Substitutions in a nanobody against a Bacillota prophage protein

The starting design is a nanobody that lays its CDR3 loop along a strand of its target, a prophage protein from Bacillota, while framework side chains cover a neighbouring nonpolar patch. All structures and binding effects described here are predictions, not measurements.

Target sequence: MLKINGVAIATPKVYEVTISDLDGESNRNANGKLIRDRIAVKRKIRLEWPPLTQAEISKLLNAVSGVFFTCEFIDPQEGIIKRTMYVGDRTSPAYCFIDGEMKWSGLKMNFVEQ

Starting design: QVQLQESGGGLVQPGGSLRLSCAASGLPLSNNNGGWFRQAPGKEREFVAMIRRSDGKTDYADSVKGRFTISRDNGKNTVYLQMDSLKPEDTAVYYCAALDPIGPSSRGEIYRLSWGQGTQVTVSS

Co-folded model of the target and the binder:
């Protein structure tokens, strides 16, 4: 469902895309007409995972370990697209005994477009 | 409230065909990207096909290109997946998906991925 630098990662339980305009200063020209400075349209992806095995979480964390990465994801405007992104925020997961085995629980991340 | 209902799954022999349907309520699929995902036992849910709302552009996973065709009928608010030349590797639960707008926020427009209940497709002799 998500690919990081071409590597498929574990399926999140929560997947939300936010599309935001990043506007600059608005001005009026000599005729009084409004001129808008649009800086960018940016995507953010909010992700939450179910409890992950050691193998699953290692693969995921290694894939996003760089400063930036190419993320292939599902965009509400464009469909399947690739963008350069970075991890904005993440939670520290906890190593817990769940359903008879040790897993990493509570991992959440935000991917932010460069 | 958004509801997605899949139908058309079943048992089919290798080389056979099936057509899956996804009827939506509470969400006009003409204004949303519609798609199909699948999950085989013990594997991660994987992308199969998507049709883009704005212009009907289609995207497919490499494993299904040339065999599967996604389409939509806006009058019926339904997305279809025509599956031809089926292989045992196509055996999975197939899920319809849409990006559900969950309302504007102070940080922009937010879309959450919503799933249907799934329909089983089994390809075996």
């Amino acid at each position: 469902m998500l690919k990081i630098n071409g590597v498929a990662i574990a399926t999140p339980k929560v997947y939300e895309v936010t599309i935001s305009d990043l506007d600059g200063e608005s001005n009026r020209n000599a005729n009084g007409k409004l001129i808008r400075d649009r800086i960018a349209v940016k995507r953010k992806i909010r992700l939450e995972w179910p409890p992950l095995t050691q193998a699953e979480i290692s693969k995921l964390l290694n894939a996003v370990s760089g400063v930036f990465f190419t993320c292939e994801f599902i965009d509400p405007q464009e469909g399947i697209i690739k963008r350069t992104m970075y991890v904005g925020d993440r939670t520290s997961p906890a190593y817990c005994f769940i359903d008879g085995e040790m897993k990493w629980s509570g991992l959440k991340m935000n991917f932010v477009e460069q | 409230q958004v509801q997605l209902q899949e139908s058309g799954g079943g048992l089919v022999q290798p080389g056979g065909s099936l057509r899956l349907s996804c009827a939506a309520s509470g969400l006009p699929l003409s204004n949303n990207n519609g798609g199909w995902f699948r999950q085989a036992p013990g594997k991660e849910r994987e992308f199969v096909a998507m049709i883009r709302r704005s212009d009907g552009k289609t995207d497919y996973a490499d494993s299904v290109k040339g065999r599967f065709t996604i389409s939509r009928d806006n009058g019926k608010n339904t997305v279809y997946l025509q599956m031809d030349s089926l292989k045992p590797e196509d055996t999975a639960v197939y899920y319809c998906a849409a990006l559900d707008p969950i309302g504007p926020s102070s940080r922009g427009e937010i879309y959450r991925l919503s799933w249907g209940q799934g329909t089983q497709v089994t390809v075996s002799s």

Numbering is sequential along each chain, with no antibody scheme. Binder Glu109, Tyr111 and Leu113 pair backbone to backbone with target Ile19, Val17 and Tyr15. Between them, binder Ile110 lies against target Glu16 and Thr18, and binder Arg112 forms a salt bridge with that glutamate. The target's nonpolar patch includes Met1, Tyr15, Ile74, Pro76 and Ile80, and meets binder Phe37, Phe47, Met50, Leu99, Leu113 and Trp115. This design is the first running best.

Trial 1 makes Y111W in CDR3, and computed binding is about level, so the substitution is not kept. Tryptophan, like tyrosine, rests on target Pro76 and keeps the backbone hydrogen bond with target Val17. The larger ring seems to fit without adding anything.

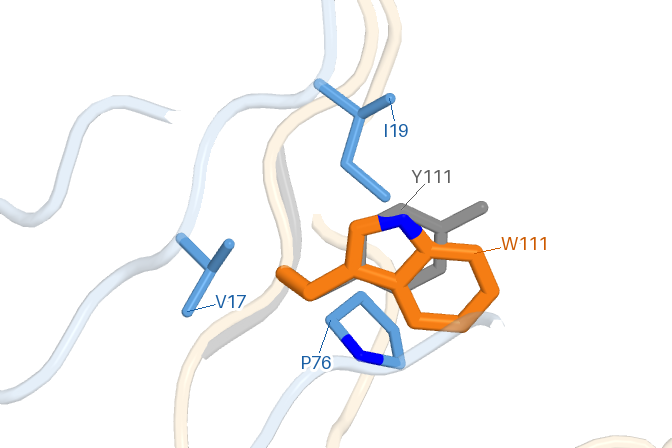
Y111W beside target Val17, Ile19 and Pro76, with the old side chain gray, the new one orange and target residues blue. In every panel, a dashed line is a polar contact in that particular model; a bond that most other predictions lack is treated as absent in the text.

Trial 2 combines L99Q+R112K, both in CDR3. Computed binding goes down. Gln99 hydrogen-bonds to the backbone of target Ile74 but gives up leucine's contact with target Tyr15. Lys112 still touches target Glu16, yet the salt bridge is gone despite the retained charge. Either a polar amide in a nonpolar patch or the lost ion pair could be responsible.

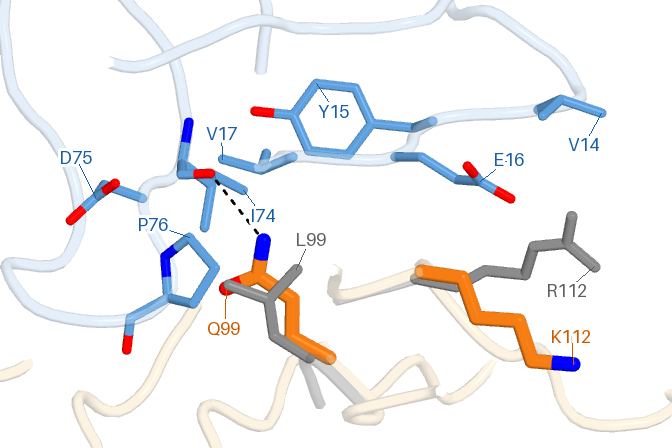
L99Q+R112K with target Tyr15, Glu16, Ile74 and Pro76.

With M50L+L99M+R107N+Y111I in trial 3, computed binding goes down sharply. Binder Met50 in CDR2, along with Leu99 and Tyr111, had covered the target surface around Ile74 and Pro76, while the backbone of binder Arg107 bonded to target Ser20. The variant cannot be placed reliably, so disturbed packing is only a possible explanation.

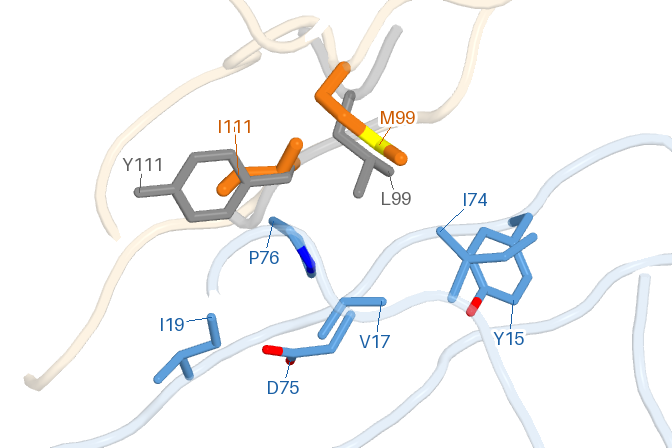
Y111I and L99M near target Tyr15, Val17, Ile74 and Pro76.

Trial 4 brings R52I+R53T+D59G+Y111W, and computed binding goes down. In CDR2, Ile52 touches target Gly79 but cannot replace arginine's salt bridge to target Glu78. Binder positions 53 and 59 had only grazed the target, and Y111W alone was neutral. The lost bridge is a plausible cause, though contacts also disappear elsewhere.

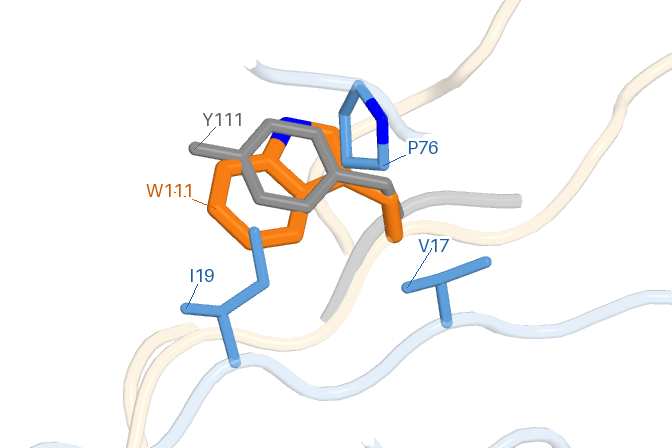
Y111W with target Val17, Ile19 and Pro76.

In trial 5, N33Y+R52I+R112H+L113A sends computed binding far down. No dependable pose emerges, so only the old contacts offer clues. The binder loses the arginines that paired with target Glu78 and Glu16, the leucine that covered target Met1 and Tyr15, and the CDR1 asparagine that bonded to the target's backbone.

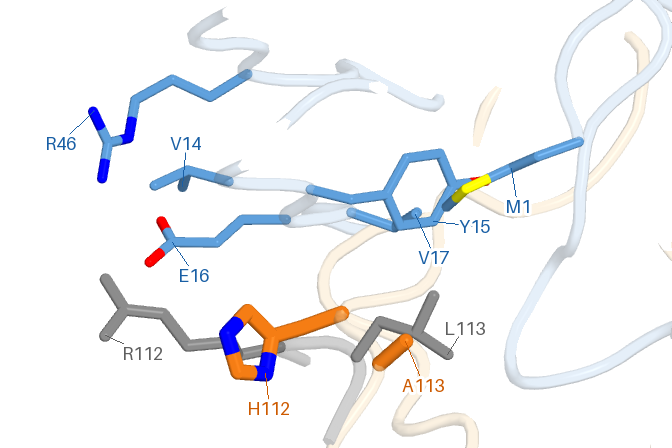
R112H and L113A laid onto the earlier design's pose, near target Met1, Tyr15, Glu16 and Arg46.

Trial 6 tests D59W+I110Y+R112Q+L113I. Computed binding goes down steeply, and the binder's placement becomes uncertain. Neutral glutamine cannot form a salt bridge with target Glu16, and the binder side chains at 110 and 113 change shape along the same paired strand. Their effects cannot be separated from that of the bulky tryptophan in CDR2.

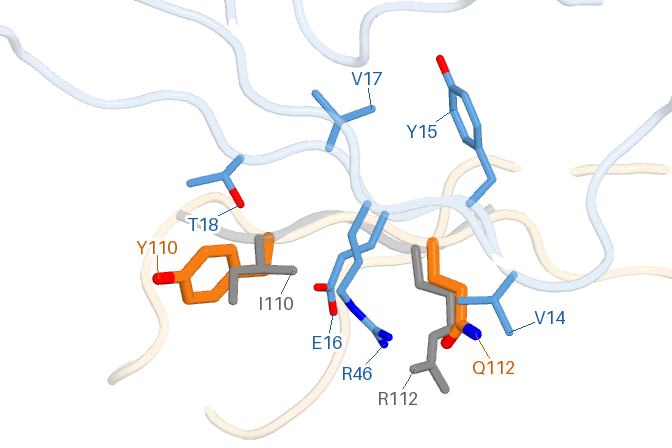
R112Q and I110Y beside target Glu16, Thr18 and Arg46.

Trial 7 makes N33G in CDR1, which leaves computed binding essentially unchanged and is not carried forward. Binder Asn33 had touched target Pro76 and hydrogen-bonded to the backbone of target Asp75 and Pro76, whereas glycine makes no lasting contact. Those bonds apparently contribute little, perhaps because water can satisfy the same groups.

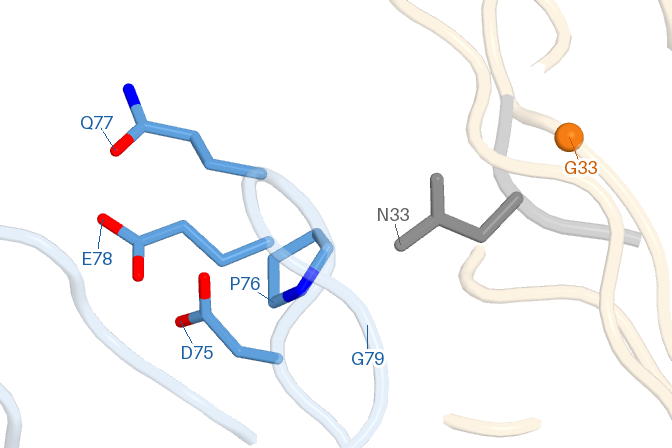
N33G beside the target stretch from Asp75 to Gly79.

For M50Y+G108Y+I110Y+R112V in trial 8, computed binding goes down by a wide margin. Tyrosines replace binder residues that lay by target Ile74, Ser20 and Thr18, and valine removes the charge facing target Glu16. Crowding and the lost salt bridge are reasonable guesses, but there is no trustworthy structure to check them against.

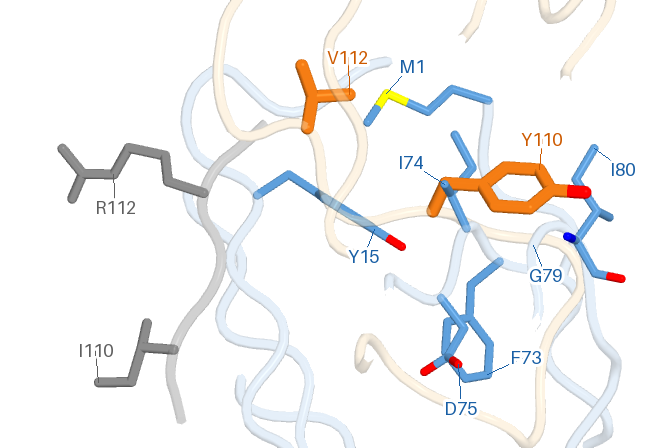
I110Y and R112V laid onto the earlier design's pose, with target Met1, Tyr15, Ile74 and Ile80.

Trial 9 pairs I110F+L113S, and computed binding goes far down. Phenylalanine brings a ring to the position facing target Glu16 and Thr18, while serine offers little of the nonpolar surface that leucine presented to target Met1 and Tyr15. The new pose is unresolved, and either change could be the cause.

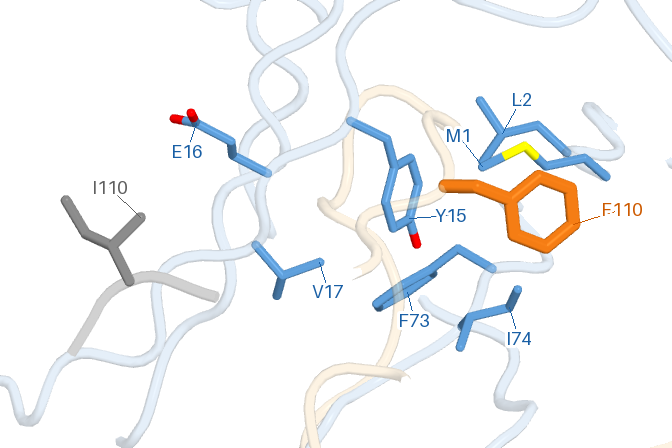
I110F laid onto the earlier design's pose, with target Met1, Tyr15, Glu16 and Val17.

Trial 10 tries N33V. Computed binding holds about steady, and the starting design remains the running best. Valine keeps the contact with target Pro76 without asparagine's hydrogen bonds, and other contacts shift in both directions. Together with the glycine result, this suggests that binder position 33 does not need its amide.

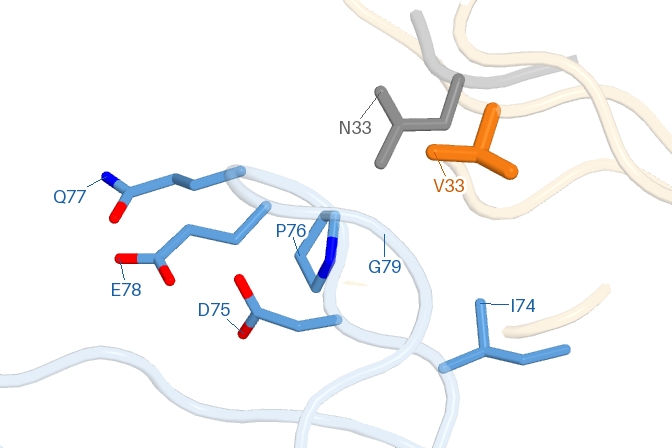
N33V with target Asp75, Pro76 and Gln77.

Under N33H+D59N+I102K+R112N in trial 11, computed binding goes down heavily. Binder His33 still bonds to the backbone of target Pro76, and Asn59 stays peripheral. The clearer losses are at target Glu16: binder Lys102 gives up isoleucine's contact with it, and Asn112 touches it without a salt bridge. Binder Leu99 also leaves target Tyr15, so a looser hold on this strand may explain the drop.

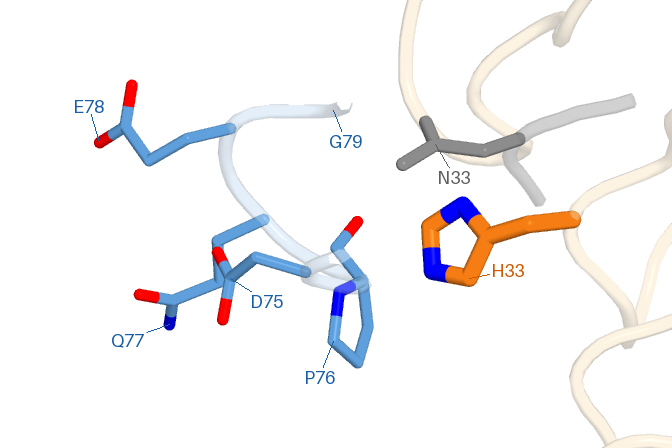
N33H near target Asp75, Pro76 and Gln77.

Trial 12 changes adjacent CDR3 residues with Y111M+R112F, and computed binding goes down sharply. Methionine removes the ring that rested on target Pro76, and phenylalanine offers no charge to target Glu16. Both could in principle keep the backbone pairing, but no reliable complex is predicted, which suggests that the side chains help hold the strand in place.

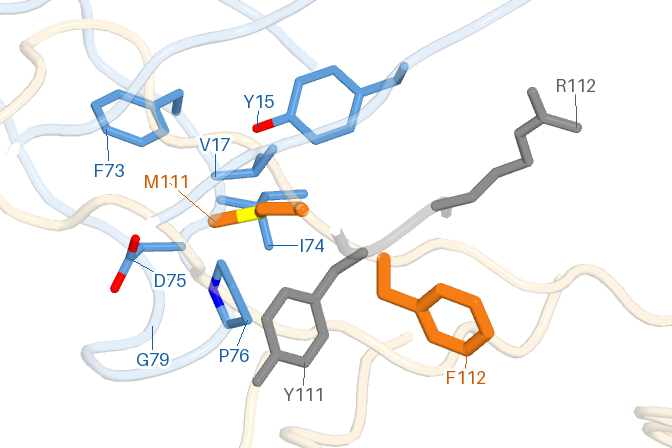
Y111M+R112F laid onto the earlier design's pose, near target Tyr15, Val17, Ile74 and Pro76.

In trial 13, R107Y+I110Y takes computed binding a long way down, leaving the pose in doubt. Binder Arg107 had reached target Ser20 through its backbone, whereas Ile110 lay against target Glu16 and Thr18. Each variant with an aromatic residue at 110 has fallen steeply, hinting that a ring fits poorly there, although none carried it alone.

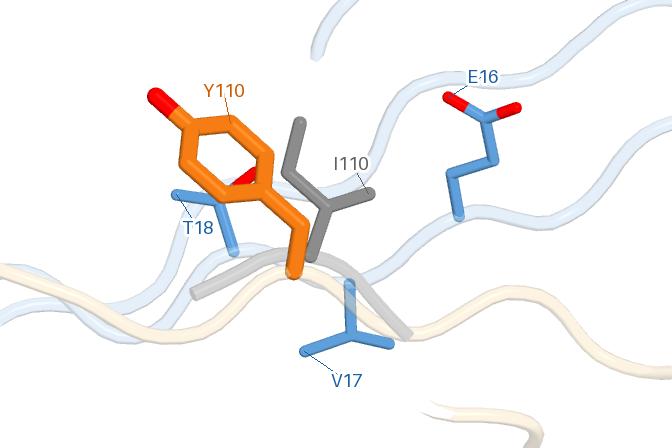
I110Y with target Glu16, Val17 and Thr18.

Trial 14 applies L99I+I102L+G108P+R112L, all in CDR3. Computed binding goes down greatly, and the new contacts cannot be read with confidence. Leucine at 112 removes the salt bridge to target Glu16, while proline may restrict a backbone that passed close to target Ile19 and Ser20. The swaps at 99 and 102 also alter branching at sites of contact.

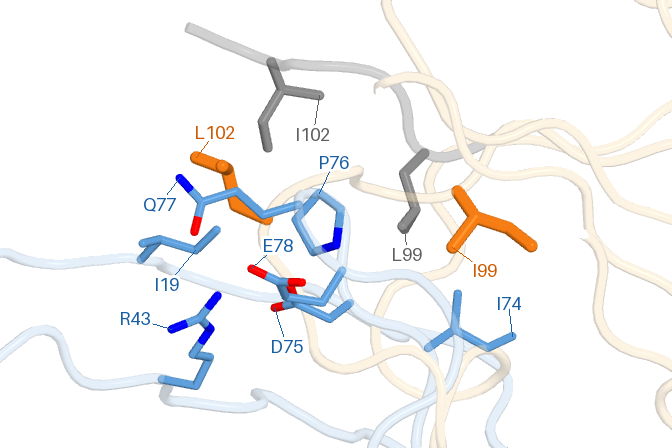
I102L and L99I laid onto the earlier design's pose, with target Ile19, Ile74 and Pro76.

Trial 15 makes I110T, and computed binding goes up. Isoleucine had presented a hydrocarbon surface to target Glu16 and Thr18, both polar, whereas threonine hydrogen-bonds to Thr18. Threonine also shares isoleucine's branching at the beta carbon, which favors an extended strand. It probably preserves the local shape while matching its neighbour's chemistry better. This variant becomes the running best.

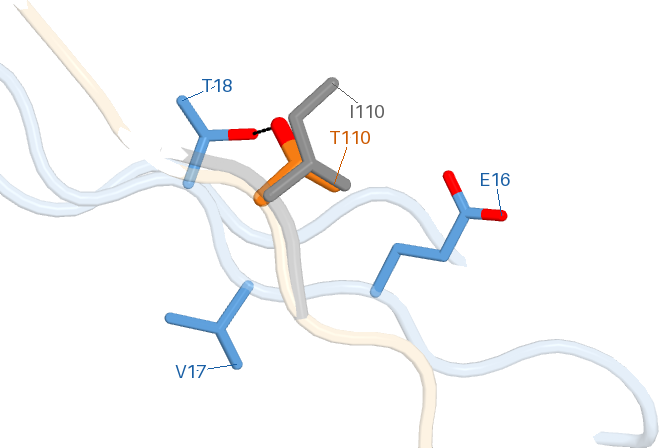
I110T with target Glu16, Val17 and Thr18.

Trial 16 adds N33R+I102R+R107Y+L113R to that design. Computed binding goes far down, with no well-defined pose. Arginine at 113 would put a charge where leucine covered target Met1 and Tyr15, which is likely to be costly. The other new arginines, at sites facing target Pro76 and Glu16, or the tyrosine at 107 may also contribute.

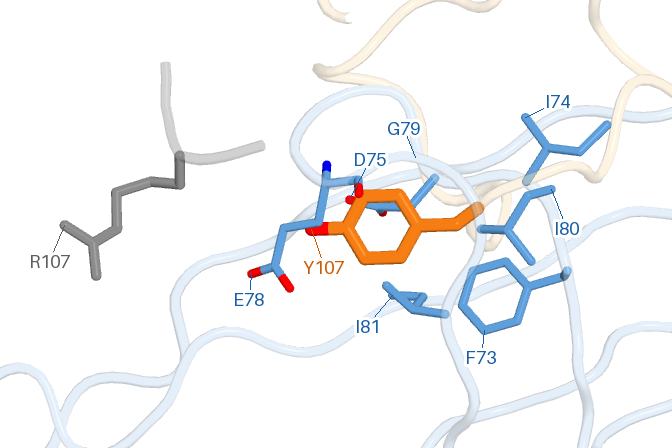
R107Y laid onto the earlier design's pose, with target Ile74, Glu78 and Ile80.

With N32S+K57R+T58L+G108S in trial 17, computed binding goes up. Binder Ser108 settles against target Ser20, which glycine had only brushed. Position 32 in CDR1 and positions 57 and 58 in CDR2 have no persistent target contact before or after, and binder Asn33 loses its bond to target Asp75. The serine contact is the visible gain, but indirect effects of the others cannot be excluded. All four join I110T in the running best.

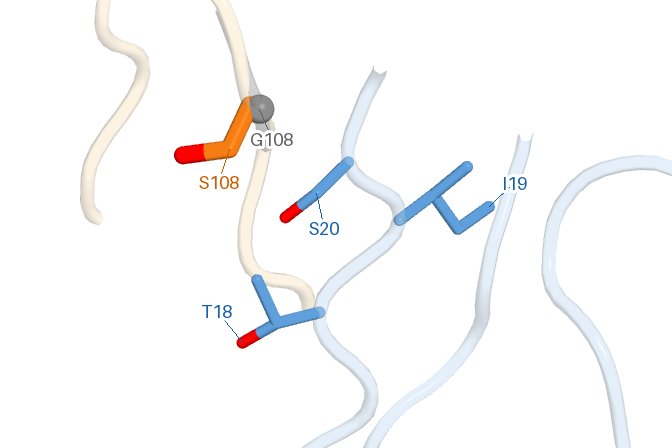
G108S beside target Thr18, Ile19 and Ser20.

Trial 18 tests D59E+I102V+T110S+L113Y, and computed binding goes down steeply. Binder Ser110 keeps the hydrogen bond to target Thr18, Val102 touches target Glu16, and Glu59 stays at the margin. Binder Tyr113 retains its backbone pairing but trades target Met1 for Ile74, while binder Leu99 loses target Tyr15. The larger ring may disturb this nonpolar cluster, though the trial does not isolate it.

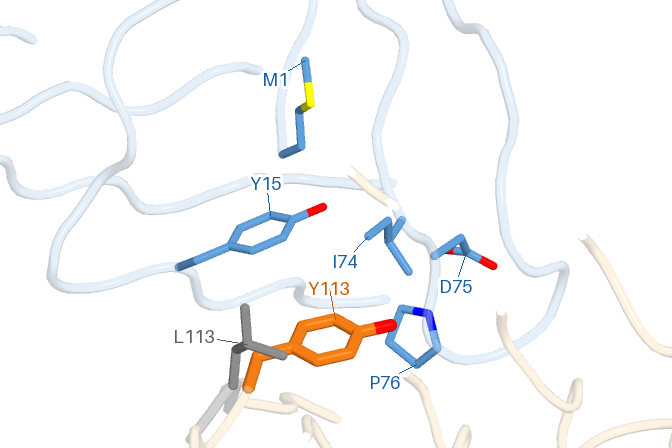
L113Y among target Met1, Tyr15, Ile74 and Pro76.

Trial 19 introduces D100S+P104S in CDR3. Computed binding goes up, and both substitutions are kept. Neither position makes sustained contact with the target before or after, so the contacts do not explain the gain. Removing a charge and a rigid proline might help the loop adopt its bound shape.

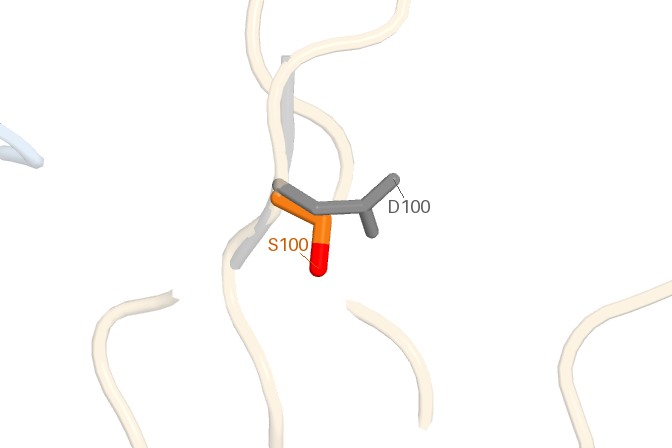
D100S, with no target residue close enough to be drawn.

The best design overall carries N32S+K57R+T58L+D100S+P104S+G108S+I110T. Its computed binding is far above that of the start, and its interface is predicted with confidence.

Final design: QVQLQESGGGLVQPGGSLRLSCAASGLPLSNSNGGWFRQAPGKEREFVAMIRRSDGRLDYADSVKGRFTISRDNGKNTVYLQMDSLKPEDTAVYYCAALSPIGSSSRSETYRLSWGQGTQVTVSS

The original strand pairing persists and now extends to binder Arg107, which bonds backbone to backbone with target Asp21 and forms a salt bridge with target Asp23. Binder Arg45 adds a backbone bond with target Met1, while the bridge from binder Arg52 to target Glu78 no longer appears.

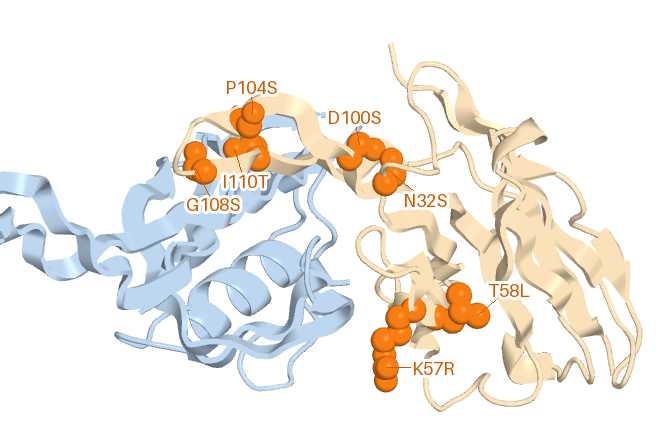
The whole final complex, with the target pale blue, the binder pale orange and the side chains that differ from the start as orange spheres.

The predictions favor a binder whose CDR3 pairs with the target strand from Tyr15 to Asp21 and matches the side chains along it. The clearest preference is threonine at binder position 110, opposite target Thr18. Arginine at 112 suits target Glu16, and leucines at 99 and 113 suit the nonpolar patch around target Met1, Tyr15 and Ile74, alongside the binder's framework aromatics. Every variant that replaced one of those three residues lost computed binding, though always with other substitutions present. Binder position 111 accepts tyrosine or tryptophan against target Pro76, position 33 tolerates glycine or valine, and serines at 100, 104 and 108 are favored as parts of combinations. The predictions argue against combinations that put an aromatic ring at 110, remove the arginine at 112, or change the shape or polarity of the leucines at 99 and 113.